The surface this binder covers is formed mainly by two helices of the target and a stretch leading into the first of them. Leucine, isoleucine and alanine side chains make a nonpolar patch between the helices, bordered by acidic and basic residues. The target is a cold shock domain-containing protein from Actinomycetaceae. Every structure and every effect on binding described here is computed, and none is measured.

Target sequence: MPKGKVKFFDEKKGFGFIAGDDGQEVYLPETSVPLGVRLRAGTRVEYGIGDTRRGPAALQVTVIEKQKSLAAANRRSAEDMVPLIEDLIKILDHASTSLRRGRYPEGGARIAQALRALAEDFDVSSY

Starting binder, a 65-residue minibinder with three helices: SKTLLSREGEAFVAGMTERELLREMRRLKRRLKRAERRGDALDAFETRVRLHIAKVRLNQVRAAQ

Predicted structure:
């Protein structure tokens, strides 16, 4: 069965479109949406395609949910991230001063570990 | 994809009880205040990382009870 992402779904008008992984855009009527499911732009779906007078339309749409990774479960909140980011800006600003003078700052290994720690939080969105 | 800082922090708290974790978090909060007062952004950053790891572990311990 084809897979794709919901391009949009207008709940008031009762329709949307799917951007298929094959590059085809497919009409998505409300009647094809599972009961109790709300579809948003970016939702991954698996669907059948039926032929209609207006072109292909999605049938029997199901949501493809990926199990949340351990990294996603442990991701810091935006509130907790702010002070980390603010401290990192100070760290990098100081490092920039040293680098302009032709020298790497002391504590480079600690700086590297700090950068890697934040990378994990930002990298989570791919799951 | 875990950093050395994260792995070391997780290992340190892995066997702690809830009471030990709360005590460690208080110690880290005091360290954080000292780092902030002296403008040591790297120590403050590292301490916040360790606080988060302890908080995650505390939640795991509480959920297992």

The binder meets the target chiefly through its third helix. There, F45 lies among target residues L84, D87, I91, A114, A117 and L118, with the binder's A41 and L42 alongside. Binder residues E46, R48 and K55 form salt bridges with the target's R110, D87 and D80, respectively, and binder H52 hydrogen-bonds to the backbone of target N74. Near the binder's N-terminus, T3 rests against target R116, while L4 and L5 make backbone hydrogen bonds to target Q113. This design is our first lead, and each trial is built on and compared with the current lead.

What is your best estimate: does K33R/R38E/Q60E strengthen, weaken or preserve binding to the target?

Result: It preserves predicted binding. Binder positions 33 and 38 in the second helix and 60 in the third make no lasting contact with the target before or after, which may be why even a charge reversal is tolerated. The backbone hydrogen bond from binder L5 to target Q113 disappears at no evident cost. The mutations are not kept.

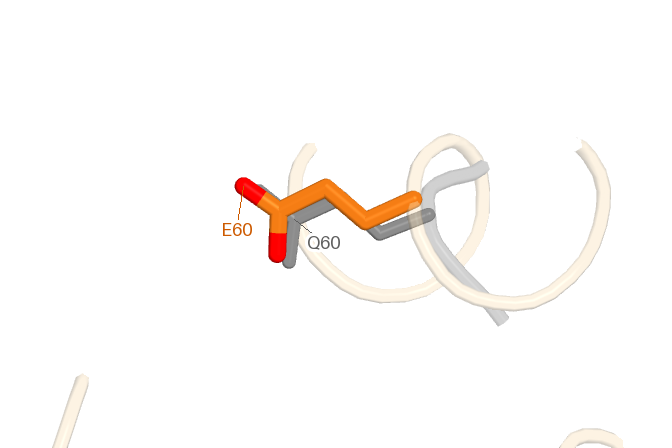
Q60E is shown with the old side chain in gray and the new one in orange; target residues are blue in close-ups, but none is near enough to appear here. Each close-up shows one of several predicted models, with close polar atoms joined by dashes; the description keeps to bonds found in a majority of the models.

Suppose you are deciding whether to order the T47I variant. Is it predicted to bind better or worse than the current lead?

Result: Neither, the prediction is about the same. Although position 47 is on the binder's third helix, neither threonine nor isoleucine steadily engages the target. Elsewhere, binder D43 gains a salt bridge to target R110, and binder L5 loses its hydrogen bond to target Q113. We stay with the starting design.

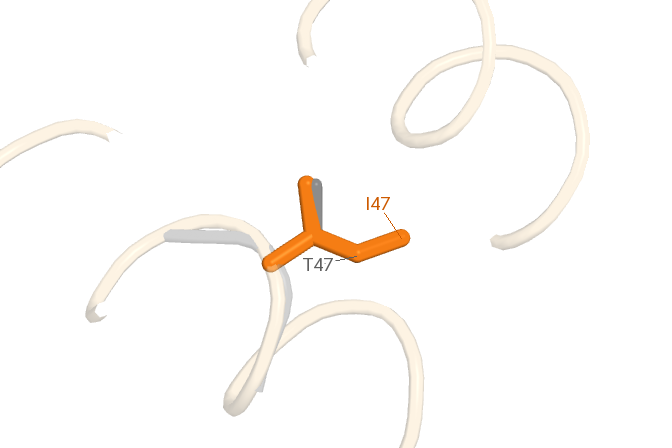
T47I is shown with the old binder superimposed on the new model and no target residue in range.

With L42P, does the binder become less sticky toward the target?

Result: Yes, it is predicted to be less sticky. Leucine at this third-helix position lies against target I91 and R110, whereas proline reaches only I91. The backbone hydrogen bonds from binder L4 and L5 to target Q113 also go. Proline's shorter reach and constrained backbone could both disturb how the helix sits. Leucine stays.

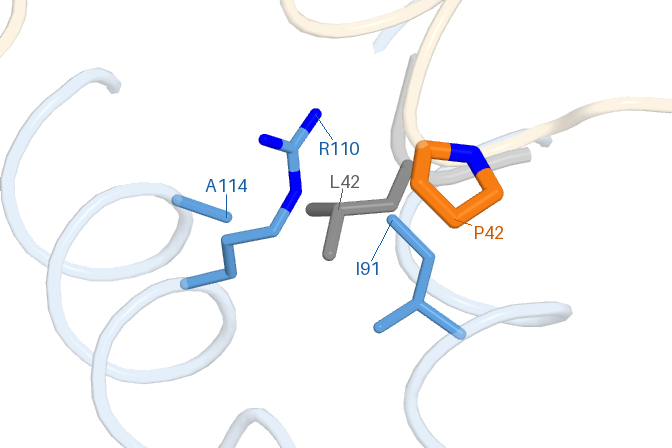
L42P is shown beside target I91, R110 and A114.

Here is a basic question: what does S6T do to affinity for the target?

Result: It raises the computed affinity. The mutation adds a methyl group in the binder's first helix, but neither serine nor threonine holds a steady contact with the target, so the contacts do not explain the gain. S6T is carried forward in the current lead.

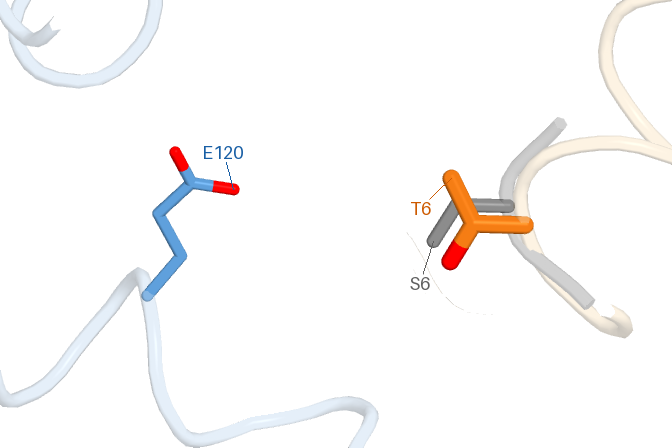
S6T is shown with target E120.

Could A44V/F45I/E46D cost the binder some of its grip on the target?

Result: Yes, the predicted grip loosens greatly, and the variant cannot be placed on the target with confidence. In the current lead's third helix, A44 grazes target D87, F45 fills the nonpolar patch, and E46 pairs with target R110. Isoleucine lacks the broad ring, aspartate has less reach than glutamate, and valine suits a helix less well than alanine. Any of these might contribute, and all three mutations are dropped.

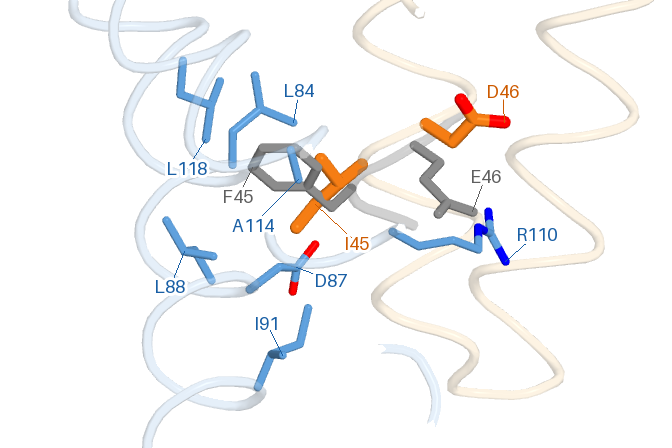
F45I and E46D are shown with target L84, D87, L88, I91, R110, A114 and L118.

Would you expect M25Q to strengthen, weaken or preserve binding?

Result: It preserves it, by this prediction. Neither methionine nor the more polar glutamine makes a persistent target contact from this site in the binder's second helix. The current lead is unchanged.

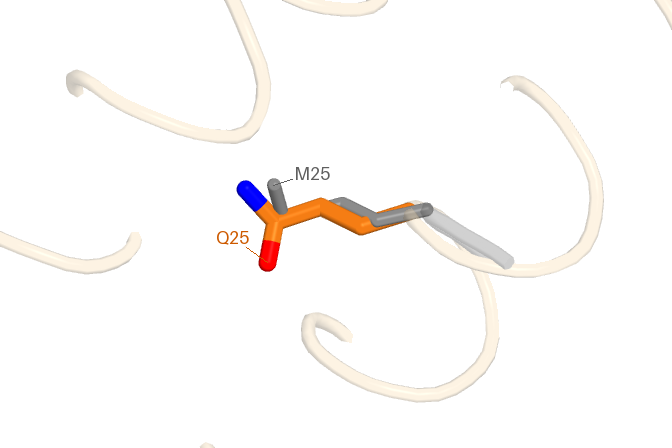
M25Q is shown with no target residue close enough to draw.

If you ordered L5S/L42Y/H52Q, should you expect it to bind better or worse than the current lead?

Result: Worse; predicted binding drops. Binder position 5 only brushes target Q113 with either side chain. Tyrosine at 42 keeps leucine's contacts with target I91 and R110 and adds I111. Histidine at 52 bonds to the backbone of target N74 and leans on R76, while glutamine hydrogen-bonds to R76 and the backbone of D80.

Meanwhile, target I91 gains a contact with binder A41 but loses the one with F45, and binder T3 and L4 let go of target R116 and Q113. The new contacts may come at the price of unsettling established ones, though no single mutation can be blamed. None is kept.

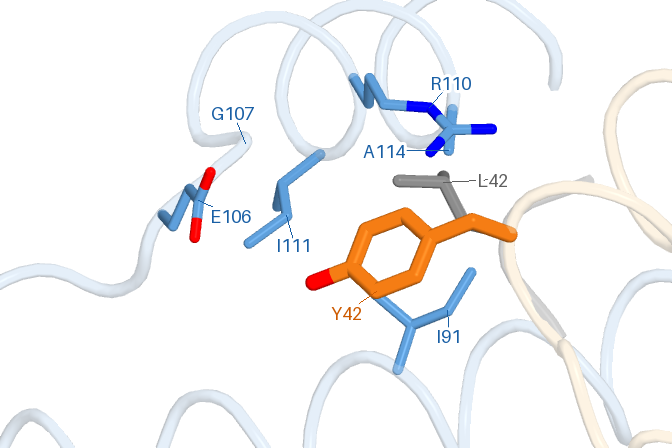
L42Y is shown among target I91, E106, G107, R110, I111 and A114.

What does R34A do to affinity?

Result: It leaves the computed affinity about where it is. A long, charged side chain is trimmed from the binder's second helix, but it has no stable partner on the target, and neither does alanine. We keep R34.

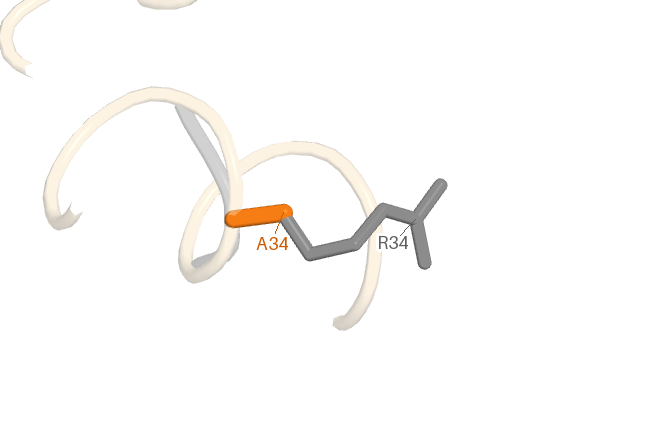
R34A is shown without target residues, as none lies nearby.

Could F45M loosen the binder's hold?

Result: Yes, the modelled hold is far weaker. Methionine still touches target L84, L88, I91, A114 and L118, but gives up phenylalanine's contacts with D87 and A117. Binder A41, L42 and V49 pick up target I91, I111 and A117, respectively, without making up the loss. The patch probably suits a flat, rigid ring better than a flexible chain, so being nonpolar seems insufficient here. F45 stays.

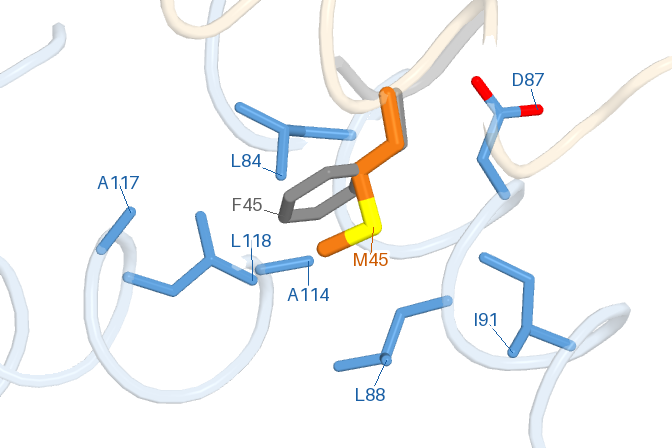
F45M is shown with target L84, D87, L88, I91, A114, A117 and L118.

What is your estimate for D43E: is binding strengthened, weakened or preserved?

Result: Preserved, as computed. Aspartate in the binder's third helix only skims target R110, and the longer glutamate forms a salt bridge with it. That arginine already pairs with binder E46, so a second acidic partner may add little. The mutation is not carried forward.

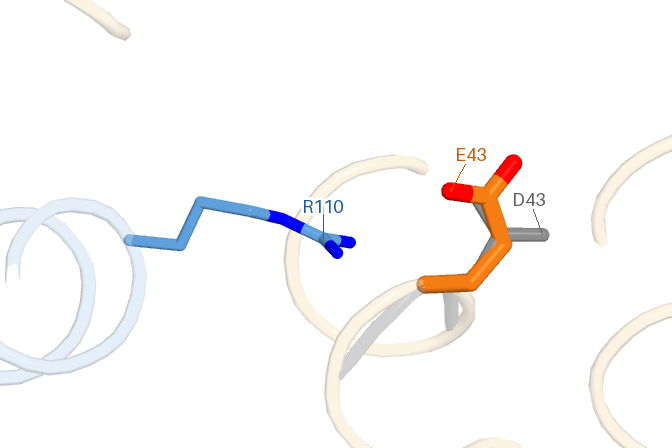
D43E is shown next to target R110.

Imagine L42V/R48L/V56L on your order form. Is it expected to bind better or worse than the current lead?

Result: Far worse; predicted binding falls sharply, and no reliable bound arrangement emerges. Before these third-helix mutations, binder L42 touches target I91 and R110, and binder V56 just grazes target N74. Binder R48 lies along target P83 and L84 and forms a salt bridge with D87. Leucine cannot make that bridge, and valine at 42 has less reach, but this trial cannot separate the three effects. The current lead stands.

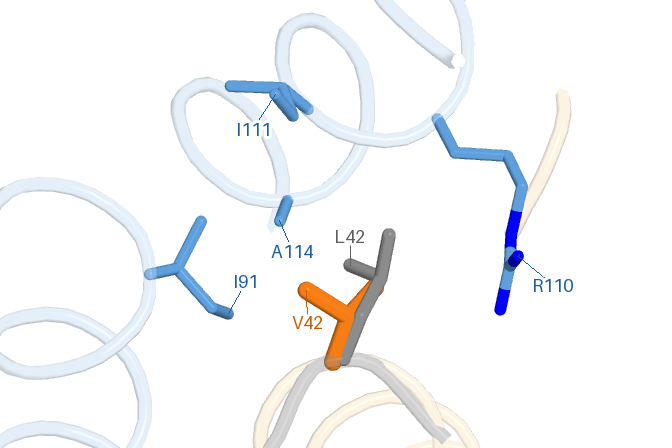
L42V is shown with the variant superimposed on the earlier complex, beside target I91, R110, I111 and A114.

Does R48E make the binder less sticky?

Result: Yes, much less sticky in the prediction, with no trustworthy placement on the target. The binder's arginine offers a long hydrocarbon stem to target P83 and L84 and a positive tip to D87. Glutamate would bring a negative charge toward that aspartate, plausibly turning attraction into repulsion. R48 is retained.

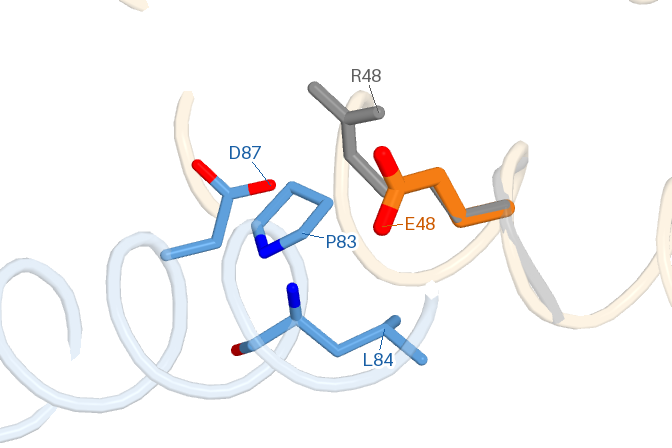
R48E is shown with the variant superimposed on the earlier complex, beside target P83, L84 and D87.

What happens to affinity with T3S?

Result: Predicted affinity rises. In the binder's N-terminal loop, threonine touches target R116, while serine touches both R116 and A117. Binder L4 also settles against target Q113, although binder F45 loses its contact with A117. Removing a methyl group may let the loop sit closer to the target helix. T3S joins S6T in the current lead.

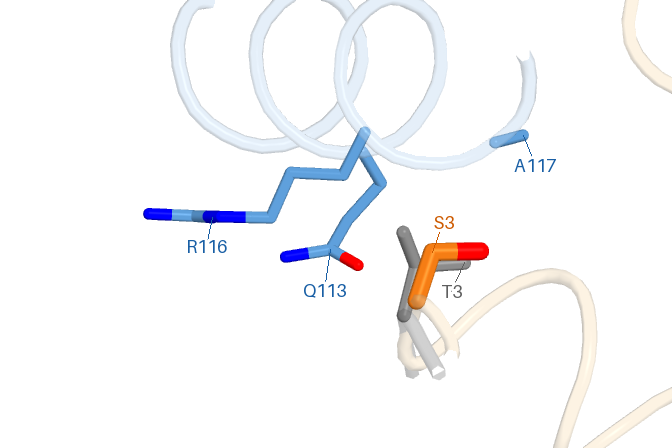
T3S is shown with target Q113, R116 and A117.

Might T17N cost the binder some grip?

Result: No, the predicted grip stays much as before. This position is in the loop between the binder's first two helices, where neither residue keeps contact with the target. T17 remains.

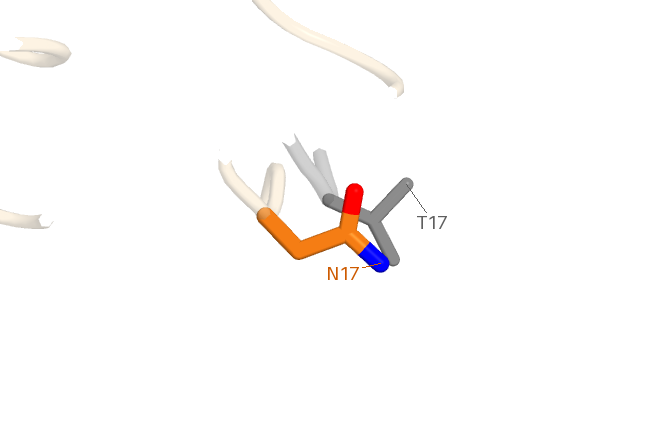
T17N is shown with no target residue within drawing distance.

Do you estimate that R31A strengthens, weakens or preserves binding?

Result: It preserves modelled binding. As at the other second-helix positions tried, neither the old side chain nor the new one steadily meets the target. The mutation is set aside.

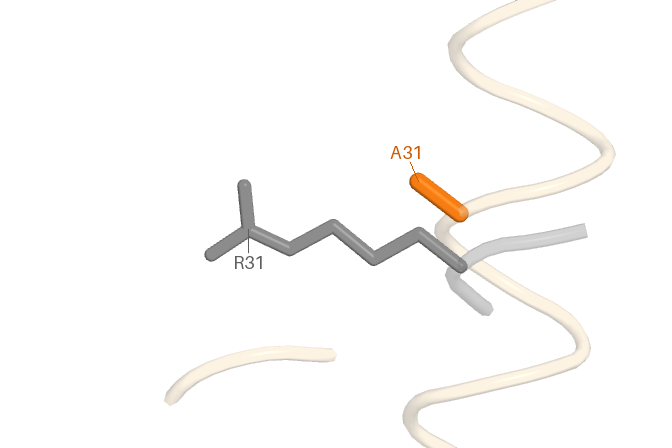
R31A is shown with the target too distant to appear.

Suppose you could order T6K/R19E/K55W. Would you expect better or worse binding than with the current lead?

Result: Better; predicted binding improves. Threonine at binder position 6 only brushes target A117. Lysine lies against A117 and E120, hydrogen-bonds to the A117 backbone, and forms salt bridges with E120 and D121, a good chemical match for this acidic edge. Binder K55 has no steady partner in the current lead, despite its salt bridge in the starting model, whereas tryptophan rests on target N74. Position 19, in the binder's second helix, has no lasting contact either way.

Elsewhere, binder F45 gains contact with target L88, and binder R48 adds a backbone hydrogen bond to target R76. Because the three mutations arrive together, we cannot credit any one of them. All are kept.

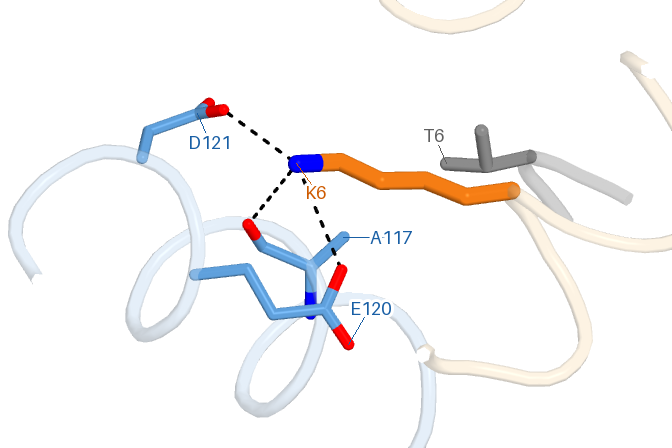
T6K is shown with target A117, E120 and D121.

The best design overall carries T3S/S6K/R19E/K55W relative to the start. It is predicted to bind far better than the starting design, and its interface is modelled with confidence.

Final sequence: SKSLLKREGEAFVAGMTEEELLREMRRLKRRLKRAERRGDALDAFETRVRLHIAWVRLNQVRAAQ

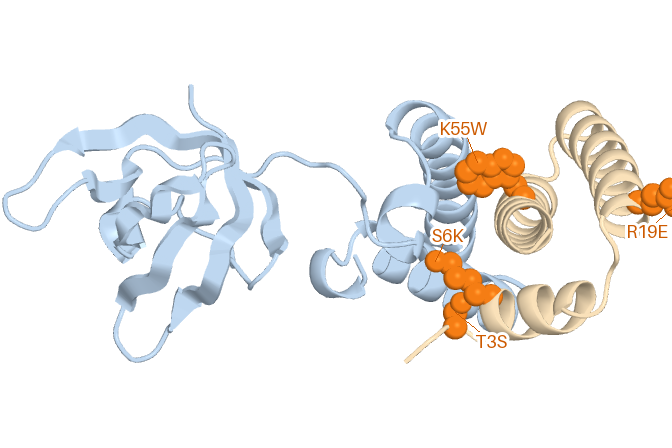
The whole final complex is shown with the target in pale blue, the binder in pale orange, and the side chains that differ from the start as orange spheres.

So what does this target want from a binder? The predictions favor a helix that sets phenylalanine at position 45 against target L84, D87, L88 and A114, with a long, positive arginine at 48 reaching across target P83 and L84 to D87. They also favor keeping leucine at 42 against target I91 and R110. Glutamate at 46 pairs with target R110, and histidine at 52 meets target N74 and R76, though neither is tested alone.

At the edges, the predictions favor a small serine at binder position 3 beside target R116 and A117. As part of one combination, they also favor lysine at 6 facing target E120 and D121, and tryptophan at 55 against target N74, which binder V56 and N59 also touch.

Mutations in the binder's second helix, tried apart from interface changes, make little predicted difference, as does a second salt bridge to target R110. What the predictions counsel against is proline at 42, a negative charge at 48, and giving up the aromatic ring at 45.